The target surface covered by this nanobody is mostly helical, with a short stretch of loop, and it mixes lysines, acidic side chains, tyrosines and aliphatic residues. It belongs to phosphoribosyl-ATP pyrophosphatase from Eubacteriales, an enzyme of histidine biosynthesis.

The target sequence: MNQNNVIKDLYEIIEDRKINPGENSYTSYLFEKGLDKILKKVGEECSEVIIGSKNNNKNEIIYEISDLIYHILVLMVEQNIKLEDIEKELSKRREKTGNKKPERIGVDKNS

The starting nanobody: QVQLQESGGGLVQAGGSLRLSCAASGNILSIGWMGWYRQAPGKEREFVAAISRGGSTDYADSVKGRFTISRDNAKNTVYLQMNSLKPEDTAVYYCASLWGTYWGQGTQVTVSS

Structure prediction before any mutation:
């Protein structure tokens, strides 16, 4: 079992559901309905995270955050955004924080 | 592990109502999402409705406004209230986790015209 890669495993499952729509899963249904449906679900899950947090219920918060993560991954697959793209951006931000005194922030022509 | 058992199917006249139940056993917390699917004879299984643990819902266009999914976490049970039933709703209805990891055995719904 791949202990350190649950998010990556989930991303790959979601990707497979887009490639193999004959599976008729909920994930395949979201891709069939398209971007606007997926975006609506992301917004709804964000609202559920807010509600769960206001209710001060840890189990509810964990579930709603997990549901939000799932729909964000669906959005990423829909838009051809890889987990590596997110990791690269976050790693860049961590390096700037670790330096604590960035000399200069120039225009980044990302290639 | 999680086991799912549907109940509440049957024969009903068009325009009528049925309520399906899906009882879950085991660790329901390992299933954040529950859904209903259906399969008519000779057709592929299709998504009907889903509900998150927090109560957020989604419906296939063909059932929106007529079907209501709900969940009672204290009873480990998910429900599908089916109103204004039509002959095209005739199918075996399955309760499943959204990821398709756990499936029930199905319950027959037959809507006569």

Residues are numbered sequentially along each chain, not by an antibody scheme, and every mutation is in the binder. All structures and binding effects here are computed, and only experiments could confirm them.

What happens in round one, when W99Q trades a CDR3 tryptophan for a smaller, polar glutamine? The starting design has no reliable pose, so W99 has no known partners. Predicted affinity is essentially unchanged. The variant's placement is just as uncertain, and the start remains the best design so far.

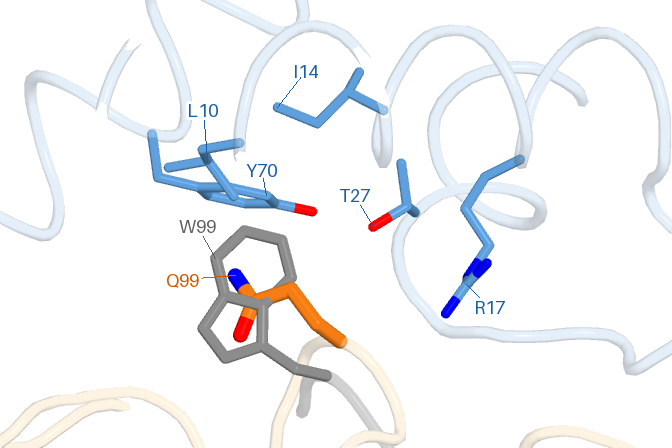
W99Q near target L10, I14, R17, T27 and Y70, with the old side chain gray, the new one orange and target residues blue. These views use one predicted model apiece and draw its polar contacts as dashes; the text goes by what most predictions agree on, which may be fewer bonds.

Does a side chain at a CDR2 glycine, itself without defined contacts, make a difference? With G55H, the design ranks about the same. The histidine finds no lasting partner on the target, and the mutation is dropped.

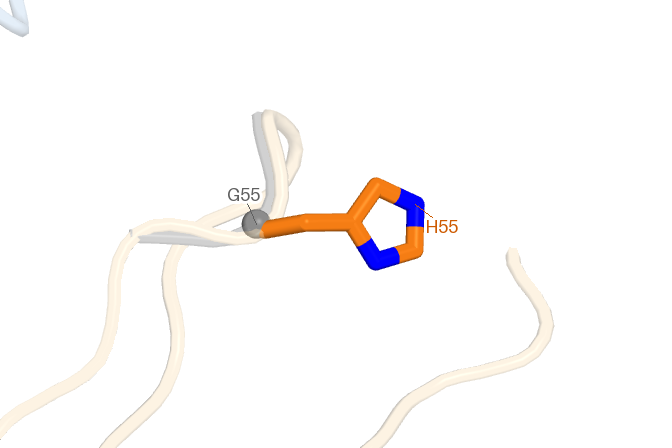
G55H, with the old binder laid onto the new pose and no target residue close enough to draw.

How about G32K, which puts a long, positive side chain on a CDR1 glycine whose contacts are also unknown? This is predicted to diminish binding. The pose stays unsettled, so no contact explains the loss.

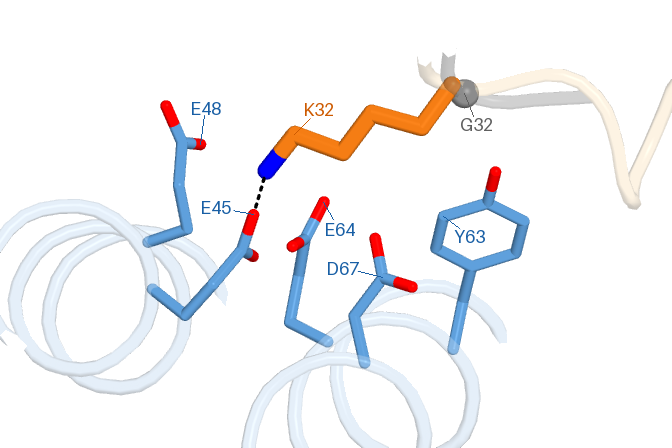
G32K, with the old binder laid onto the new pose, near target E45, E48, Y63, E64 and D67.

What if I31F in CDR1 comes together with G54D and S56R in CDR2? None of the original residues can be assigned a partner. The trio leaves predicted binding about where it was. Again no dependable pose emerges, and the starting design stays in place.

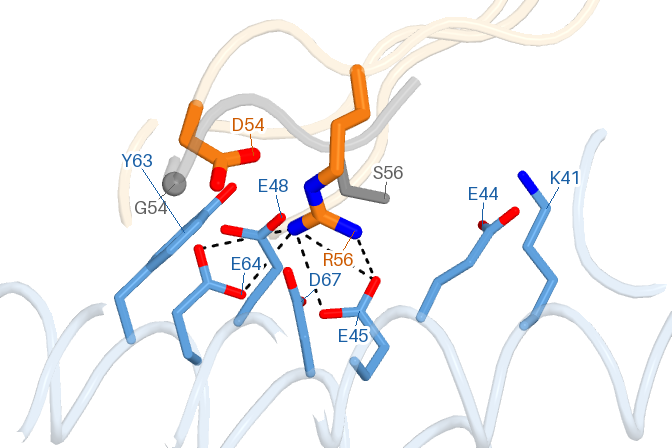
S56R and G54D among target K41, E44, E45, E48, Y63, E64 and D67.

Next, how do G54Y and D58M fare, adding a ring and removing a negative charge at two CDR2 positions with no established contacts? The variant is expected to be a weaker binder. With its placement unresolved, we cannot say which mutation is responsible or why.

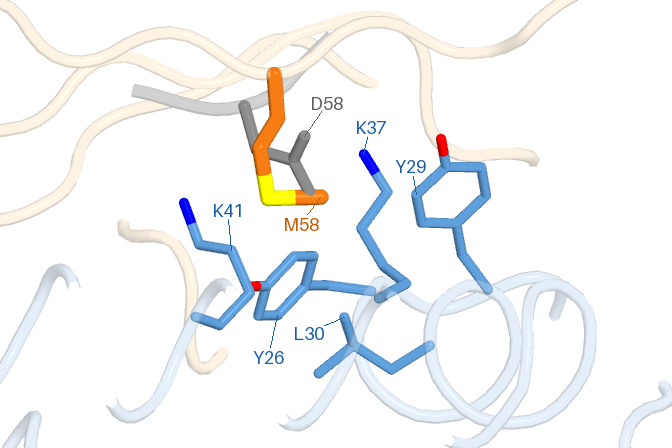
D58M beside target Y26, Y29, L30, K37 and K41.

What follows when two aromatics of unknown placement become aliphatic, through W33I in CDR1 and Y59L in CDR2? Predicted affinity increases, and this becomes the best design so far. There is now a pose to read: I33 rests against target D67, while L59 only grazes target Y29. Perhaps the smaller residue at 33 lets the binder settle against the helices, although the two mutations are not tested separately.

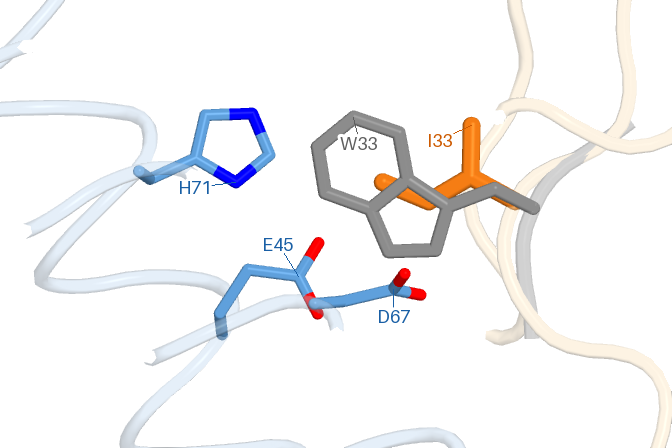
W33I, with the old binder laid onto the new pose, near target E45, D67 and H71.

Building on that pair, what do G32S, S56R and D58G do? Binder G32 brushes target D67, and S56 hydrogen bonds to target E44. Binder D58 lies against target Y29, hydrogen bonds to it, and forms salt bridges with target K37 and K41. The variant ranks far worse. It no longer holds a reliable pose. Removing the carboxylate from between the lysines is a plausible cause, but the other two mutations may contribute.

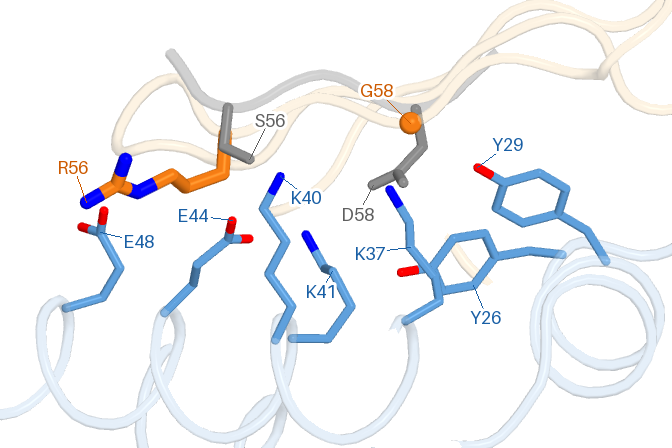
S56R and D58G with target Y26, Y29, K37, K40, K41, E44 and E48.

Returning to the best design so far, does charge matter at CDR1 position 31, where I31E replaces an isoleucine that just reaches target Y63? Predicted affinity holds level. E31 makes no persistent contact, though binder I33 now meets target Y26 and binder W99 gains a backbone hydrogen bond with target R17. Position 31 seems peripheral, and the mutation is set aside for now.

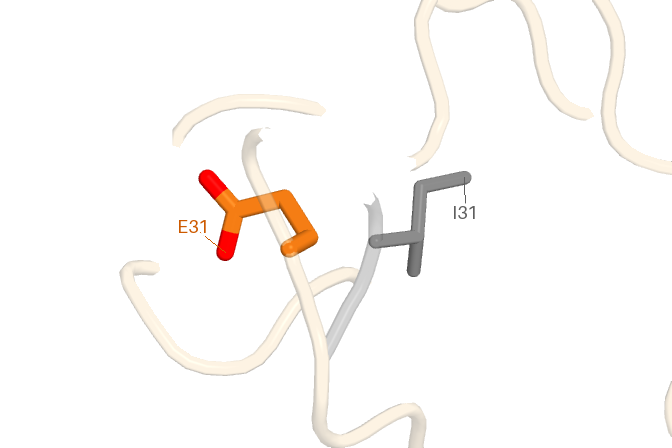
I31E, with the old binder laid onto the new pose and no target residue within drawing range.

What does S56W bring, swapping the small serine that hydrogen bonds to target E44 for a large indole? The design is predicted to bind about as well as before. W56 lies across target E44 and E48 and hydrogen bonds to E48, while binder D58 comes close to the like-charged target E44. Gains and costs may cancel, and serine stays.

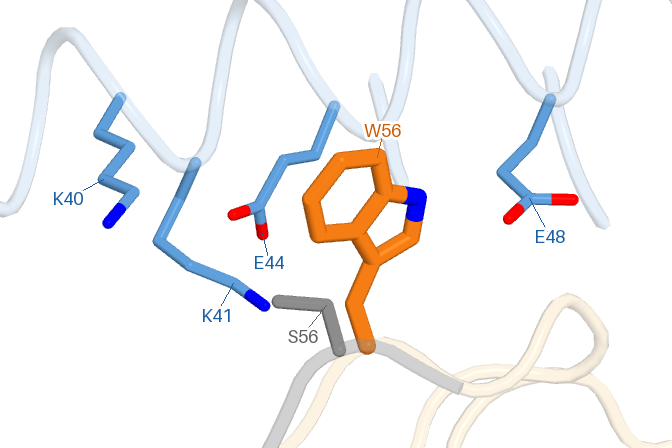
S56W next to target K40, K41, E44 and E48.

Now what of S30V, I31E and D58E together? Binder S30 and I31 only skim target Y63, whereas D58 engages target Y29, K37 and K41. The combination is predicted to boost binding, and all three are carried forward.

V30 and E31 have no stable partners. E58 keeps the hydrogen bond and salt bridges and packs against target Y26, Y29, K37 and K41, despite sitting near target E44. Elsewhere, binder I33 reaches target Y70, W99 reaches target I13, and R53 gains a backbone hydrogen bond with target D67 while losing its packing on E60. Since I31E alone made little difference, the longer reach of glutamate is a tempting explanation, but nothing isolates it.

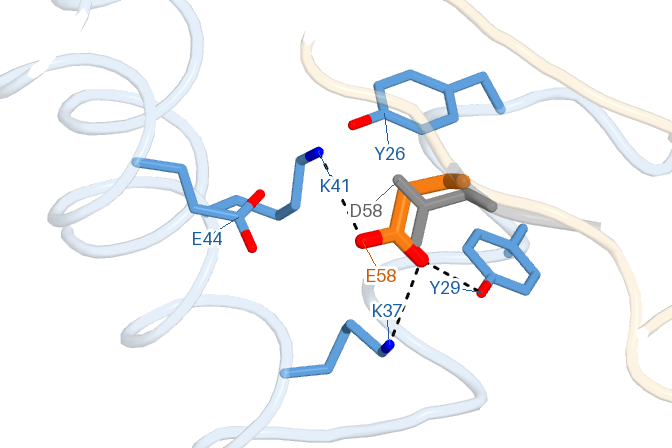
D58E among target Y26, Y29, K37, K41 and E44.

How does this design respond to I33F, S52E and E58D? Binder I33 nestles against target Y26, D67 and Y70, S52 lightly touches target E45 and D67, and E58 holds the lysines and tyrosines just described. Predicted affinity decreases sharply.

F33 retains only target Y26. E52 forms a salt bridge with target K41 but sits close to the acidic E45 and D67, and D58 keeps its salt bridges while trading target Y29 for a hydrogen bond to Y26. Binder W99 loses target I13 and I14, and R53 loses its backbone bond. Charge repulsion at 52 and a poor fit at 33 are both likely suspects.

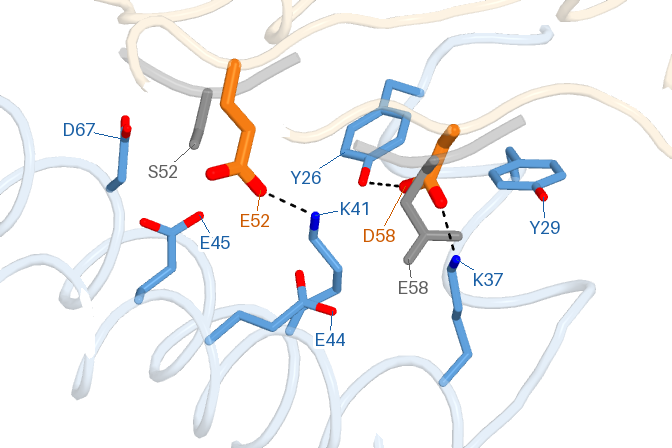
E58D and S52E with target Y26, Y29, K37, K41, E44, E45 and D67.

What about R53Y on its own? This CDR2 arginine forms a salt bridge with target E60, leans on Y63 and makes a backbone hydrogen bond with D67. The variant is expected to be a much stronger binder and becomes the best design so far.

Y53 gives up the salt bridge, keeps the backbone bond and packs against target E60, Y63 and E64. Nearby, binder S56 shifts its hydrogen bonding from target E44 to E45 and E48, while resting on E44. A rigid ring probably covers this stretch of helix better than a flexible arginine does, and an exposed salt bridge may be worth little when water competes for both charges.

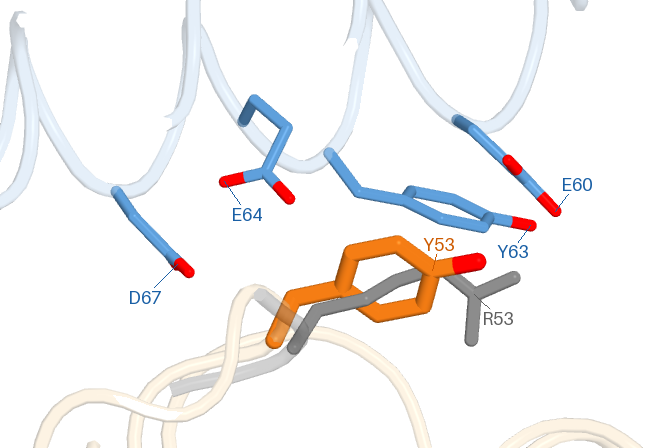
R53Y against target E60, Y63, E64 and D67.

With Y53 in place, what comes of restoring two starting residues through E58D and L59Y? Binder E58 now reaches target K40 as well as K37 and K41, and L59 hardly meets target Y29. The ranking barely moves, so neither mutation is kept.

D58 still pairs with target K37 and K41 but misses K40, and Y59 makes a backbone hydrogen bond with target Y29. Binder E31 slips off target Y63, while binder K64 moves away from the like charges of target K33 and K37. Either acid appears workable at 58, which suggests that the steep drop in round eleven owes more to the other two mutations.

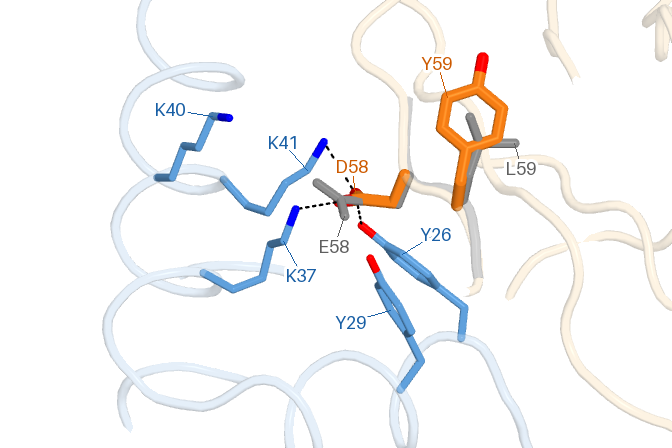
E58D and L59Y near target Y26, Y29, K37, K40 and K41.

What happens when G55R and E58R add positive charge to CDR2? Binder G55 just brushes target E48, and E58 sits among the target's lysines. The design is predicted to bind far worse. No trustworthy pose remains. An arginine facing lysines should be repelled, and this fits the losses in both earlier rounds that remove the acid at 58, although each of these variants carries other mutations too.

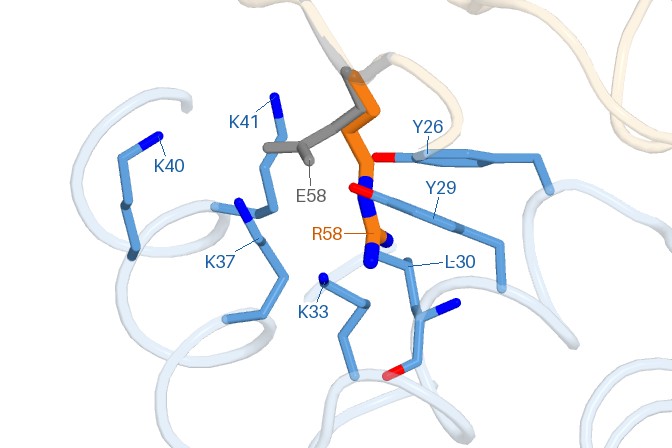
E58R, with the variant laid onto the earlier design's pose, near target Y26, Y29, L30, K33, K37, K40 and K41.

How does the interface take added bulk from G32T, S52T and L98F? Binder G32 grazes target D67, and S52 hydrogen bonds to target E45 and E48. In CDR3, L98 contacts target Y70 and makes a backbone hydrogen bond with R17. Predicted affinity falls a long way.

T32 still only grazes target D67, T52 keeps E45 but loses E48, and F98 keeps Y70 but loses R17. Binder S56 falls back from target E45 and E48 to a hydrogen bond with E44. The larger side chains may disturb a close fit, though we cannot apportion the effect.

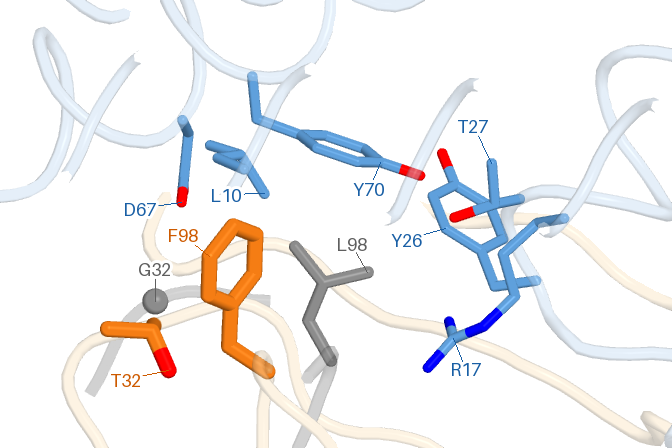
L98F and G32T with target L10, R17, Y26, T27, D67 and Y70.

And what is the effect of Y53K with L98V? Binder Y53 covers target E60, Y63 and E64, and L98 lies against target Y70. This variant ranks much worse.

K53 touches target Y63 and E64 but forms no salt bridge and loses the backbone bond with D67. V98 keeps its bond with target R17 and packs against Y26 in place of Y70. Binder S52 lets go of target E45, and S56 again retreats to E44. Together with R53Y, this suggests that a ring serves position 53 better than a positive charge, though the shorter valine may share in the loss.

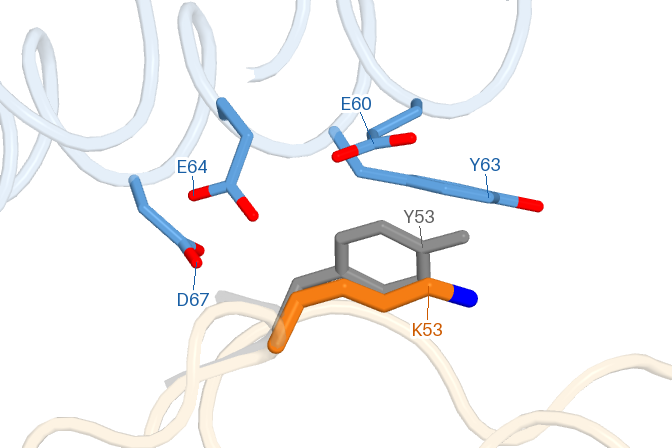
Y53K beside target E60, Y63, E64 and D67.

The best design overall comes from round twelve and carries S30V, I31E, W33I, R53Y, D58E and Y59L. It ranks far better than the start, and its interface is predicted with confidence.

Its sequence: QVQLQESGGGLVQAGGSLRLSCAASGNILVEGIMGWYRQAPGKEREFVAAISYGGSTELADSVKGRFTISRDNAKNTVYLQMNSLKPEDTAVYYCASLWGTYWGQGTQVTVSS

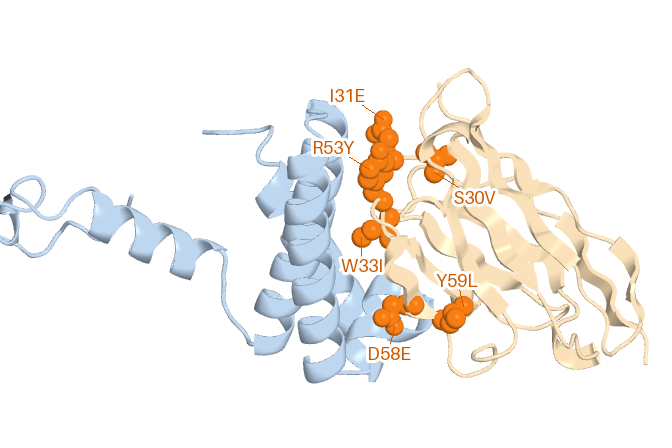
The whole final complex, with the target pale blue, the binder pale orange and side chains that differ from the start as orange spheres.

So what does this target want from a binder? The predictions favor a CDR2 matched to neighboring patches: tyrosine at 53 against target E60, Y63 and E64, an acid at 58 facing target K37, K40 and K41, and small hydroxyl side chains at 52 and 56 to bond with target E45 and E48. The tyrosine has the clearest support, and position 56 also tolerates tryptophan.

They also favor a compact isoleucine at 33 against target Y26, D67 and Y70, and leucine at 98 against Y70. In the modelled complex, binder W99 covers target L10, I13, I14 and Y70. The framework, never varied here, contributes too: binder Y37, R45 and F47 meet target N24, S25, Y26 and Y29, and binder D61 pairs with target K33.

The predictions argue against losing or reversing the charge at 58, placing an acid or extra bulk at 52, enlarging 32 or 33, resizing 98, and replacing the ring at 53 with a flexible cation. Most of these warnings come from combined mutations, so they are less certain for any single position.